# Tuning a nanobody against an ArsR-family regulator

The target is an ArsR-family transcriptional regulator from Actinomycetes. Its binding site is almost entirely helical, mixing hydrophobic side chains with a few polar ones.

Target sequence: MIAELEVLSALSDPTRWELLNEIADRGGSTATVLAVGRPVSRQAVVKHLGVLERAGLVTGRRAGREMRYVVRAERLDQTARWMAEAASRWDARLATIKELAENPDA

Starting nanobody: EVQLVESGGGLVKPGGSLRLSCAASGFTISILLMAWFRQAPGKEREFVSAIAIFGYSRYADSVKGRFTISRDNAKNSLYLQMNSLRAEDTAVYYCAASGSLLFSTKESSYSVWGQGTLVTVSS

Co-folded model of the target and the binder:
Amino acid sequence: MIAELEVLSALSDPTRWELLNEIADRGGSTATVLAVGRPVSRQAVVKHLGVLERAGLVTGRRAGREMRYVVRAERLDQTARWMAEAASRWDARLATIKELAENPDA
Amino acid sequence: EVQLVESGGGLVKPGGSLRLSCAASGFTISILLMAWFRQAPGKEREFVSAIAIFGYSRYADSVKGRFTISRDNAKNSLYLQMNSLRAEDTAVYYCAASGSLLFSTKESSYSVWGQGTLVTVSS
């Protein structure tokens, strides 16, 4: 599976997308802090963070007794660019088809 | 070139409804972080709502339950359904797009902007 698809798979879960955004907003966070006010357990948050880390979206560092996670922007930026390029290629193909149909001798 | 064009603004009485549209050209919006912002007279532009990849959406507290953001990928258009309008909703509404996958309420995260459409809520 290519790296961009791994990112999309990781973010297709609403909880993981929300966790990633909260980590970004806070400049880093822990499973304990992230679990506050959520309908999921701390253990579930740890599992979600593992999925995000395997997808290259966060990096964990030990901070006392807990792991502190920060967002890794590189994979996110690559995925966003990959998706935008794919969408642009579809538009260019449709425009070319229309041009050829309307102006076949050009 | 790359362009966002808002429409659907107008004069409406308190309690009324409007649907704003934002047509994108020169790029596809289906996967982008898209947002609505608004600027009331004499105030700074403020975040209203955003829609991200997979349809994830967020709303400013002042509009939750009254406004609904959506997009139509076939028409390459973003919408804002505004219900139960109040005088404080009077503003110029702007459509914006970002190349980021992450949600943001900050203007600086959005690189493509429309010209705006005026919504006036008045008796």

One part of the site runs from the target's Leu8 to Ala24, and the other from Leu76 to Asp91. The nanobody reaches them with its three binding loops, CDR1, CDR2 and CDR3. Numbering is sequential along each chain and follows no antibody scheme.

Every structure and every effect on binding here is computed rather than measured. Each design mutates the nanobody and is compared with the best design so far, initially the starting sequence.

## Design 1

What happens when Ile53 in CDR2 changes to Leu? The design is predicted to bind worse. Ile53 rests against the target's Met83, whereas the leucine version cannot be placed reliably on the target. The two side chains are equally large and both hydrophobic, so the position of the branch may matter. Ile53 stays.

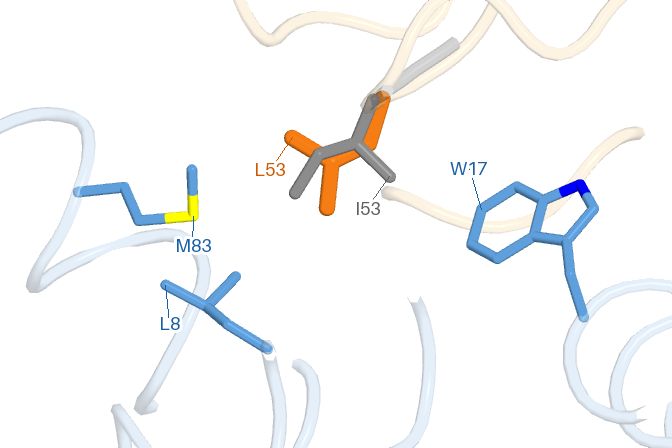
Ile53 to Leu, with the old side chain in gray, the new one in orange and the target's Leu8, Trp17 and Met83 in blue. In every panel, a dashed line is a polar contact in that particular model; some don't hold up in repeat predictions, and the text doesn't count them.

## Design 2

How does Phe54 to Pro in CDR2 fare alongside Phe103 to Tyr in CDR3? Predicted binding is far weaker. Phe54 lies against the target's Leu8, Leu11 and Ser12, while Phe103 meets the target's Trp17 and makes a backbone hydrogen bond to its Asn21. With both replaced, no dependable complex emerges. Neither mutation can be singled out from this pair, and both are dropped.

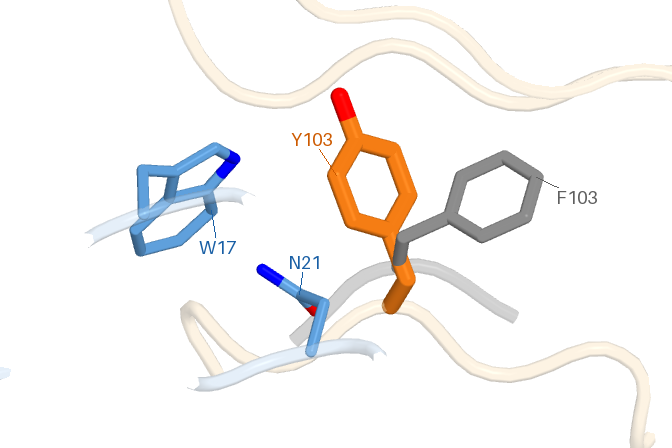
Phe103 to Tyr beside the target's Trp17 and Asn21.

## Design 3

What does the polar swap of Ile53 to Gln do? It gives a poorer predicted binder, with an uncertain position on the target, and is set aside. An amide is probably a less suitable partner than isoleucine's hydrocarbon for the target's Met83. Since leucine also loses ground, polarity alone cannot explain the preference.

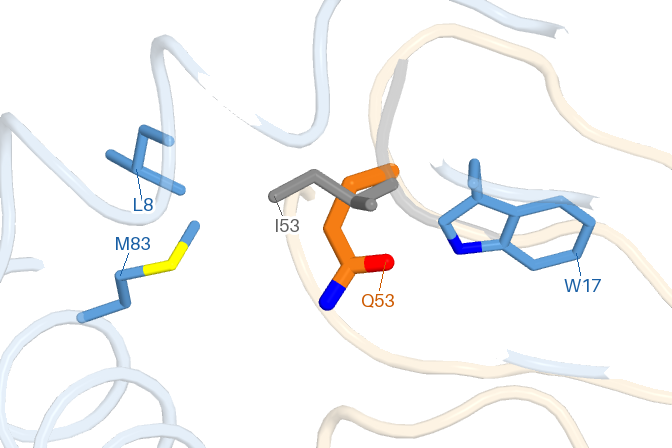
Ile53 to Gln, overlaid on the earlier design's pose, with the target's Leu8, Trp17 and Met83.

## Design 4

What comes of adding a side chain in CDR3, with Gly99 to Asn? The mutation is predicted to be harmless, without being helpful. Both residues only graze the target's Ala80, so there seems to be little contact to gain or lose. The starting sequence remains the best design so far.

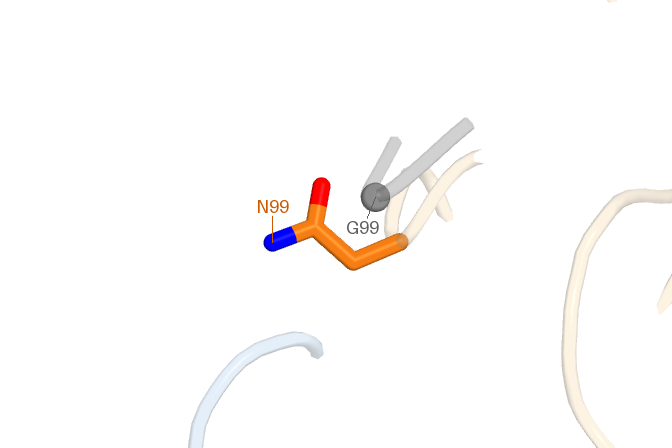
Gly99 to Asn, with no target residue near enough to draw.

## Design 5

How does the nanobody respond to Phe27 to His in CDR1 with Leu101 to Tyr in CDR3? Predicted binding is about the same. His27 gives up a marginal contact with the target's Asp91. Leu101 sits against the target's Leu76, Thr79 and Ala80, and tyrosine keeps Leu76 and Ala80.

Elsewhere, the binder's Ile31 reaches the target's Ala80, and the binder's Leu102 picks up the target's Trp17 and Asn21. Gains and losses may cancel, and neither mutation is kept.

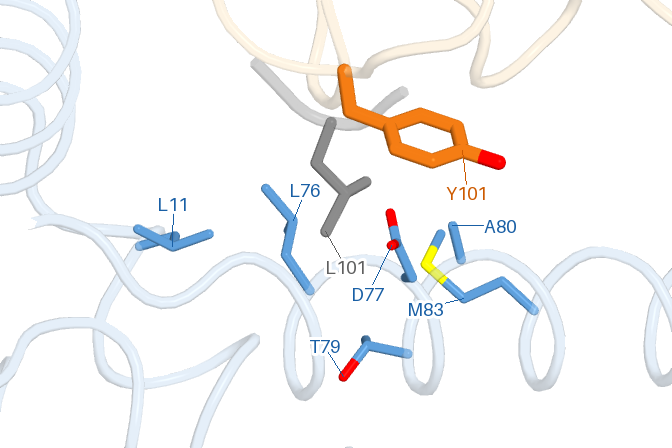
Leu101 to Tyr among target residues including Leu76, Thr79 and Ala80.

## Design 6

What about Thr28 to Lys in CDR1, paired with Leu101 to Asn? This design is predicted to bind more weakly and is dropped. Thr28 touches the target's Ala87 and hydrogen-bonds to its Asp91, but the new residues' contacts are uncertain. Lysine could pair with aspartate, yet may be too long here, and asparagine may suit the target's nonpolar Leu76 and Ala80 poorly. Either could be responsible.

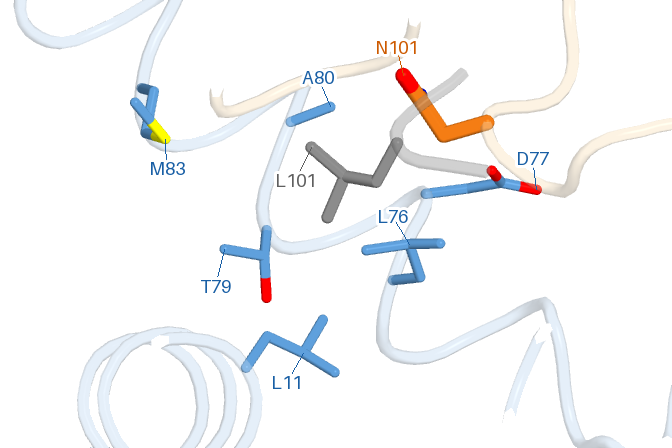
Leu101 to Asn, with nearby target residues including Leu76, Thr79 and Ala80.

## Design 7

What is the effect of Tyr56 to Ile in CDR2? It is predicted to be very harmful. Tyr56 nestles against the target's Pro14 and Trp17 and hydrogen-bonds to the backbone of its Leu11, Ser12 and Asp13. Isoleucine has neither a ring nor a hydroxyl, which probably explains why no convincing bound arrangement appears. Tyr56 stays.

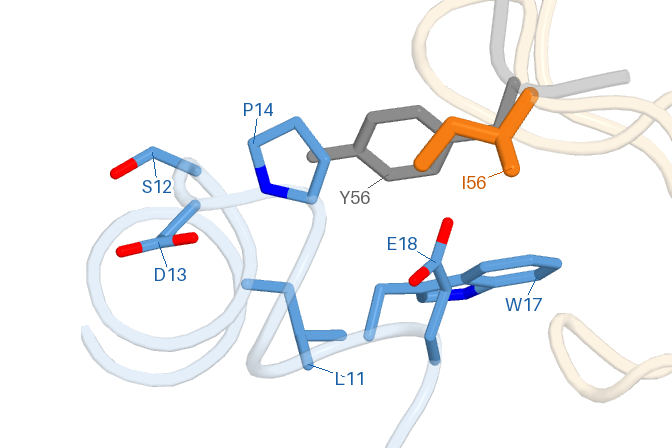
Tyr56 to Ile beside the target's Leu11 through Pro14, Trp17 and Glu18.

## Design 8

How does Phe54 to Gln compare? The nanobody is predicted to bind far worse, and its placement becomes unclear. Phenylalanine offers a broad nonpolar face to the target's Leu8, Leu11 and Ser12. A flexible amide that prefers water is likely a poor cover for those leucines, and the mutation is discarded.

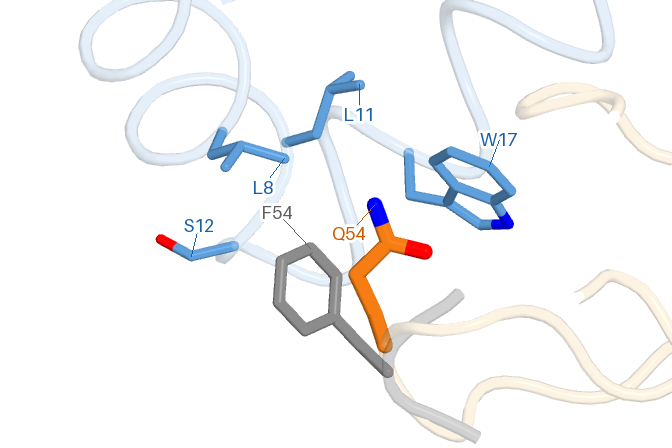
Phe54 to Gln with the target's Leu8, Leu11, Ser12 and Trp17.

## Design 9

What does Phe54 to Pro do on its own? It makes a much poorer predicted binder, with no reliable fit, so Phe54 stays. Proline probably cannot reach across the target's Leu8 and Leu11, and it also constrains the loop. This mutation is enough to account for a large loss in design 2, leaving the effect of Phe103 to Tyr unknown.

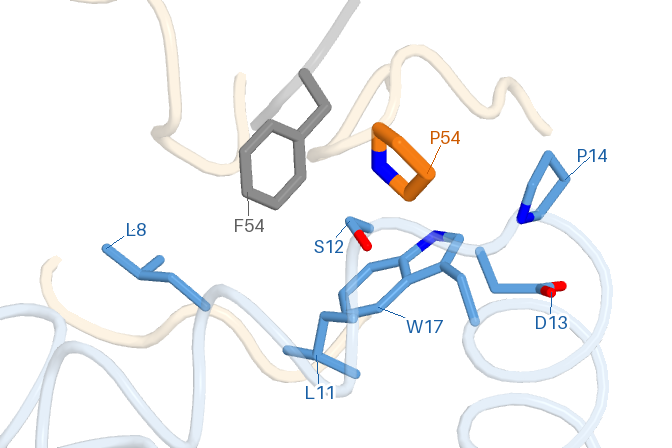
Phe54 to Pro near the target's Leu8, Leu11 through Pro14, and Trp17.

## Design 10

What follows from Ser57 to Thr in CDR2? Predicted binding is stronger, making this the best design so far. Neither residue holds a steady contact with the target. However, the binder's Arg58 gains a salt bridge to the target's Asp25, and the binder's Leu102 now meets the target's Trp17. Threonine's extra methyl may act indirectly by adjusting the local backbone.

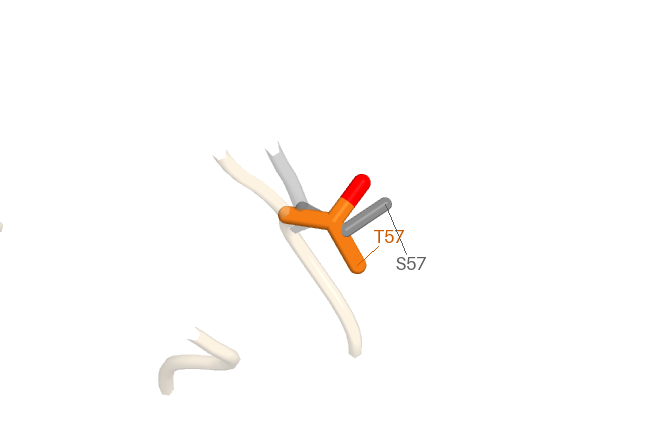
Ser57 to Thr, with no target residue within drawing range.

## Design 11

With Thr57 in place, what does the neighboring Arg58 to Leu bring? The design is predicted to bind more tightly and becomes the best design so far. The salt bridge to the target's Asp25 disappears, and leucine forms no lasting contact of its own, so the contacts do not explain the gain. Exposed salt bridges often contribute little, because water already satisfies both charges.

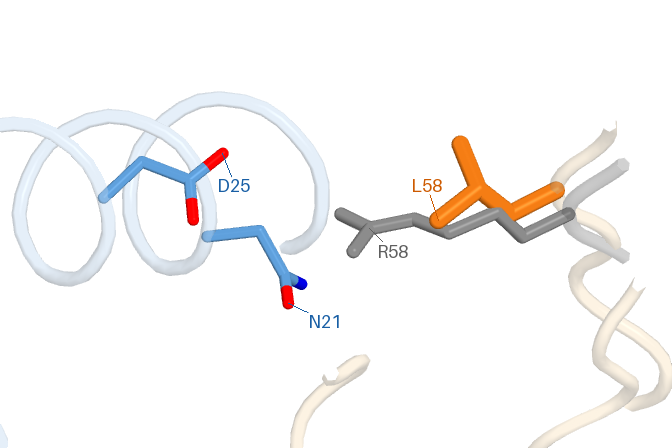
Arg58 to Leu with the target's Asn21 and Asp25.

## Design 12

How do Phe54 to Ile and Tyr56 to Trp work together? The pair is predicted to be very harmful and is not kept. The resulting complex is too uncertain to assign contacts. Isoleucine may cover the target's Leu8 and Leu11 less fully, while the bulkier tryptophan may fail to reproduce tyrosine's hydrogen bonds to the target's backbone at Leu11 and Ser12. Their separate effects are unresolved.

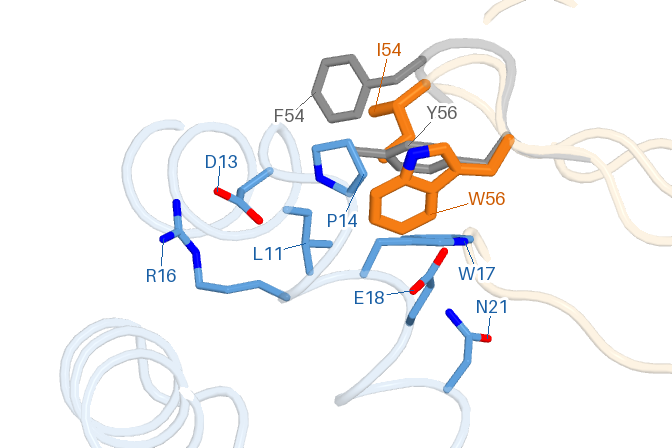
Tyr56 to Trp and Phe54 to Ile, overlaid on the earlier design's pose, with target residues including Leu11, Pro14 and Trp17.

## Design 13

What if Thr28 to Val accompanies Leu101 to Asp? Predicted binding is much weaker, and no trustworthy placement is found. Valine resembles threonine in shape but lacks a hydroxyl to offer the target's Asp91. Aspartate would bring a charge against the target's largely nonpolar Leu76, Thr79 and Ala80. Either cost is plausible, and both mutations are left behind.

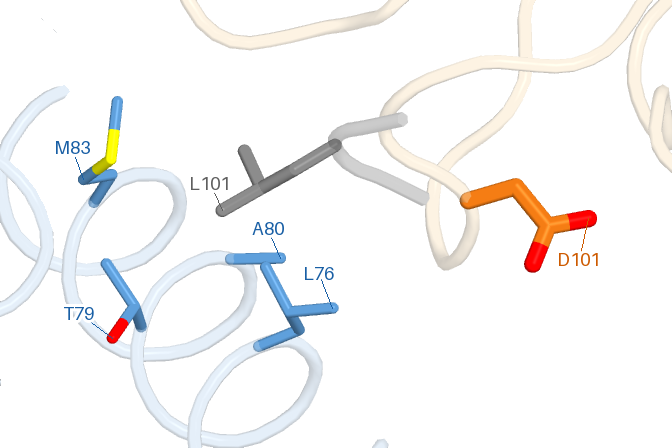
Leu101 to Asp, superimposed on the earlier design's pose, with the target's Leu76, Thr79, Ala80 and Met83.

## Design 14

What happens with Phe103 to Gly? The design is predicted to bind far worse. The backbone hydrogen bond to the target's Asn21 survives, but packing against its Trp17 and Asn21 is gone. The binder's Ile53 and Leu102 also lose the target's Trp17, and the binder's Thr28 loses the target's Ala87. The ring seems to support the wider interface, and it stays.

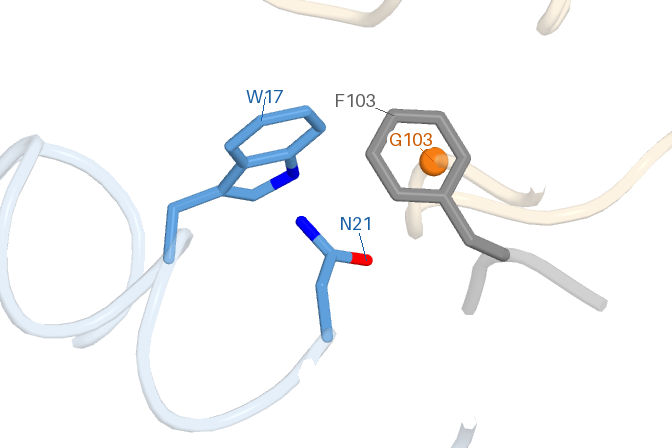
Phe103 to Gly beside the target's Trp17 and Asn21.

## Design 15

How does Ile31 to Val in CDR1 combine with Gly99 to Asn? The result is a better predicted binder, and both mutations join the best design so far. Val31 still rests on the target's Met83, and Asn99 only brushes the target's Ala80, so the contacts offer no explanation. The neutral result in design 4 hints at a role for valine, but that background differs and valine is not tested alone.

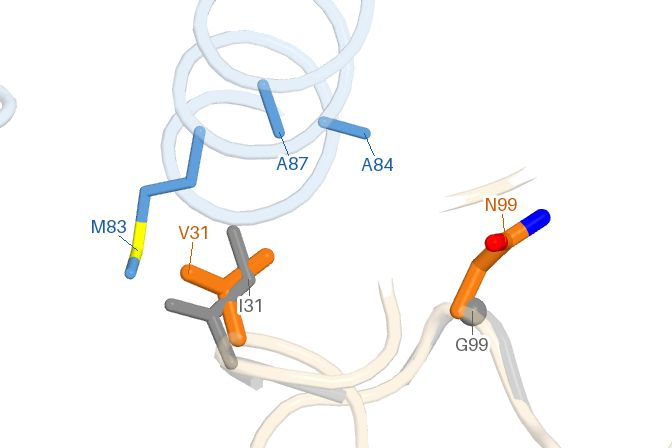
Ile31 to Val and Gly99 to Asn with the target's Met83, Ala84 and Ala87.

## Design 16

What does Phe103 to Gly do now that Val31 and Asn99 are present? It is again predicted to be very harmful and is dropped. This time the nanobody has no well-defined position at all. The newer mutations apparently cannot make up for the ring's packing against the target's Trp17 and Asn21.

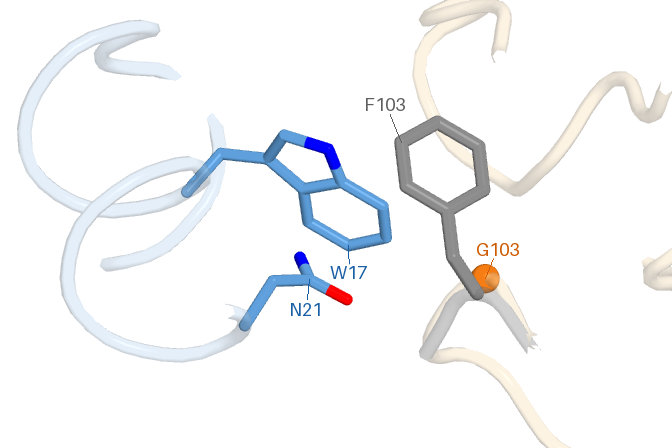
Phe103 to Gly, laid over the earlier design's pose, with the target's Trp17 and Asn21.

## Design 17

How does Tyr56 to Leu fare? The nanobody is predicted to bind much more weakly, with no dependable bound structure, so Tyr56 remains. Like isoleucine, leucine has no side-chain group to hydrogen-bond with the target's backbone and no flat ring for its Pro14 and Trp17. Hydrophobicity alone appears insufficient here.

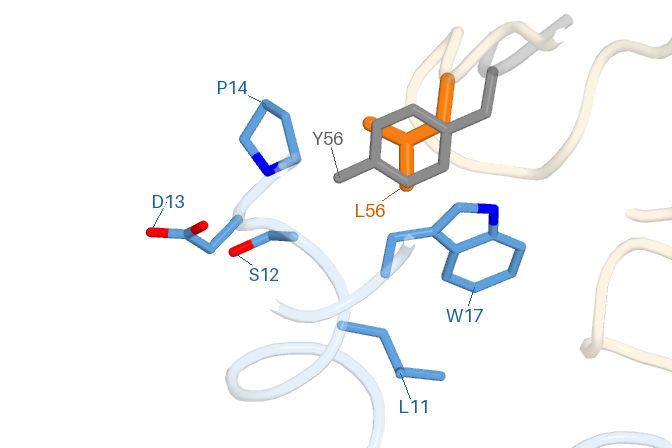
Tyr56 to Leu near the target's Leu11 through Pro14 and Trp17.

## Design 18

What comes of Val31 to Thr together with Phe103 to Tyr? This is a far poorer predicted binder, with an uncertain interface, and it is not kept. Each mutation introduces a hydroxyl into a packing contact, one at the target's Met83 and the other at its Trp17 and Asn21. Burying either without a partner could be costly, but neither mutation is tested alone.

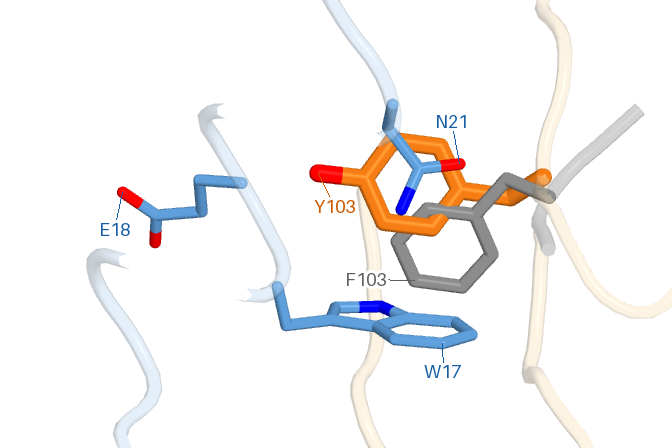
Phe103 to Tyr with the target's Trp17, Glu18 and Asn21.

## What the target wants from a binder

Design 15 is the best overall, carrying Ile31 to Val, Ser57 to Thr, Arg58 to Leu and Gly99 to Asn. It is predicted to bind far better than the start, and its interface is modelled with confidence.

Final nanobody: EVQLVESGGGLVKPGGSLRLSCAASGFTISVLLMAWFRQAPGKEREFVSAIAIFGYTLYADSVKGRFTISRDNAKNSLYLQMNSLRAEDTAVYYCAASNSLLFSTKESSYSVWGQGTLVTVSS

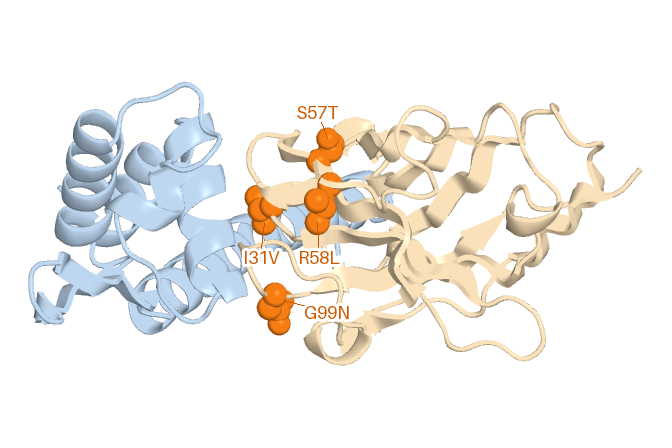
The whole final complex, with the target in pale blue, the binder in pale orange and side chains that differ from the start as orange spheres.

The predictions favor three aromatic binder residues on the first part of the site. Phe54 covers the target's Leu8 and Leu11, Tyr56 combines ring packing with hydrogen bonds to the target's backbone, and Phe103 lies against the target's Trp17 and Asn21. That tryptophan is a hub, also touched by the binder's Ala52, Ile53, Tyr56 and Leu102.

On the second part, they favor compact hydrophobic residues, Val31 and Ile53, against the target's Met83. Binder position 101 appears to suit a sizeable hydrophobic side chain near the target's Leu76 and Ala80, while the binder's Thr28 supplies a hydrogen bond to the target's Asp91. The evidence at positions 28, 31 and 101 comes only from paired mutations. Outside the direct contacts, Thr57 and Leu58 are favored in the binder, for reasons that remain unclear.

The predictions argue against removing any of the three rings or replacing Ile53 with leucine or glutamine. More tentatively, they discourage small polar or charged side chains at binder positions 31 and 101.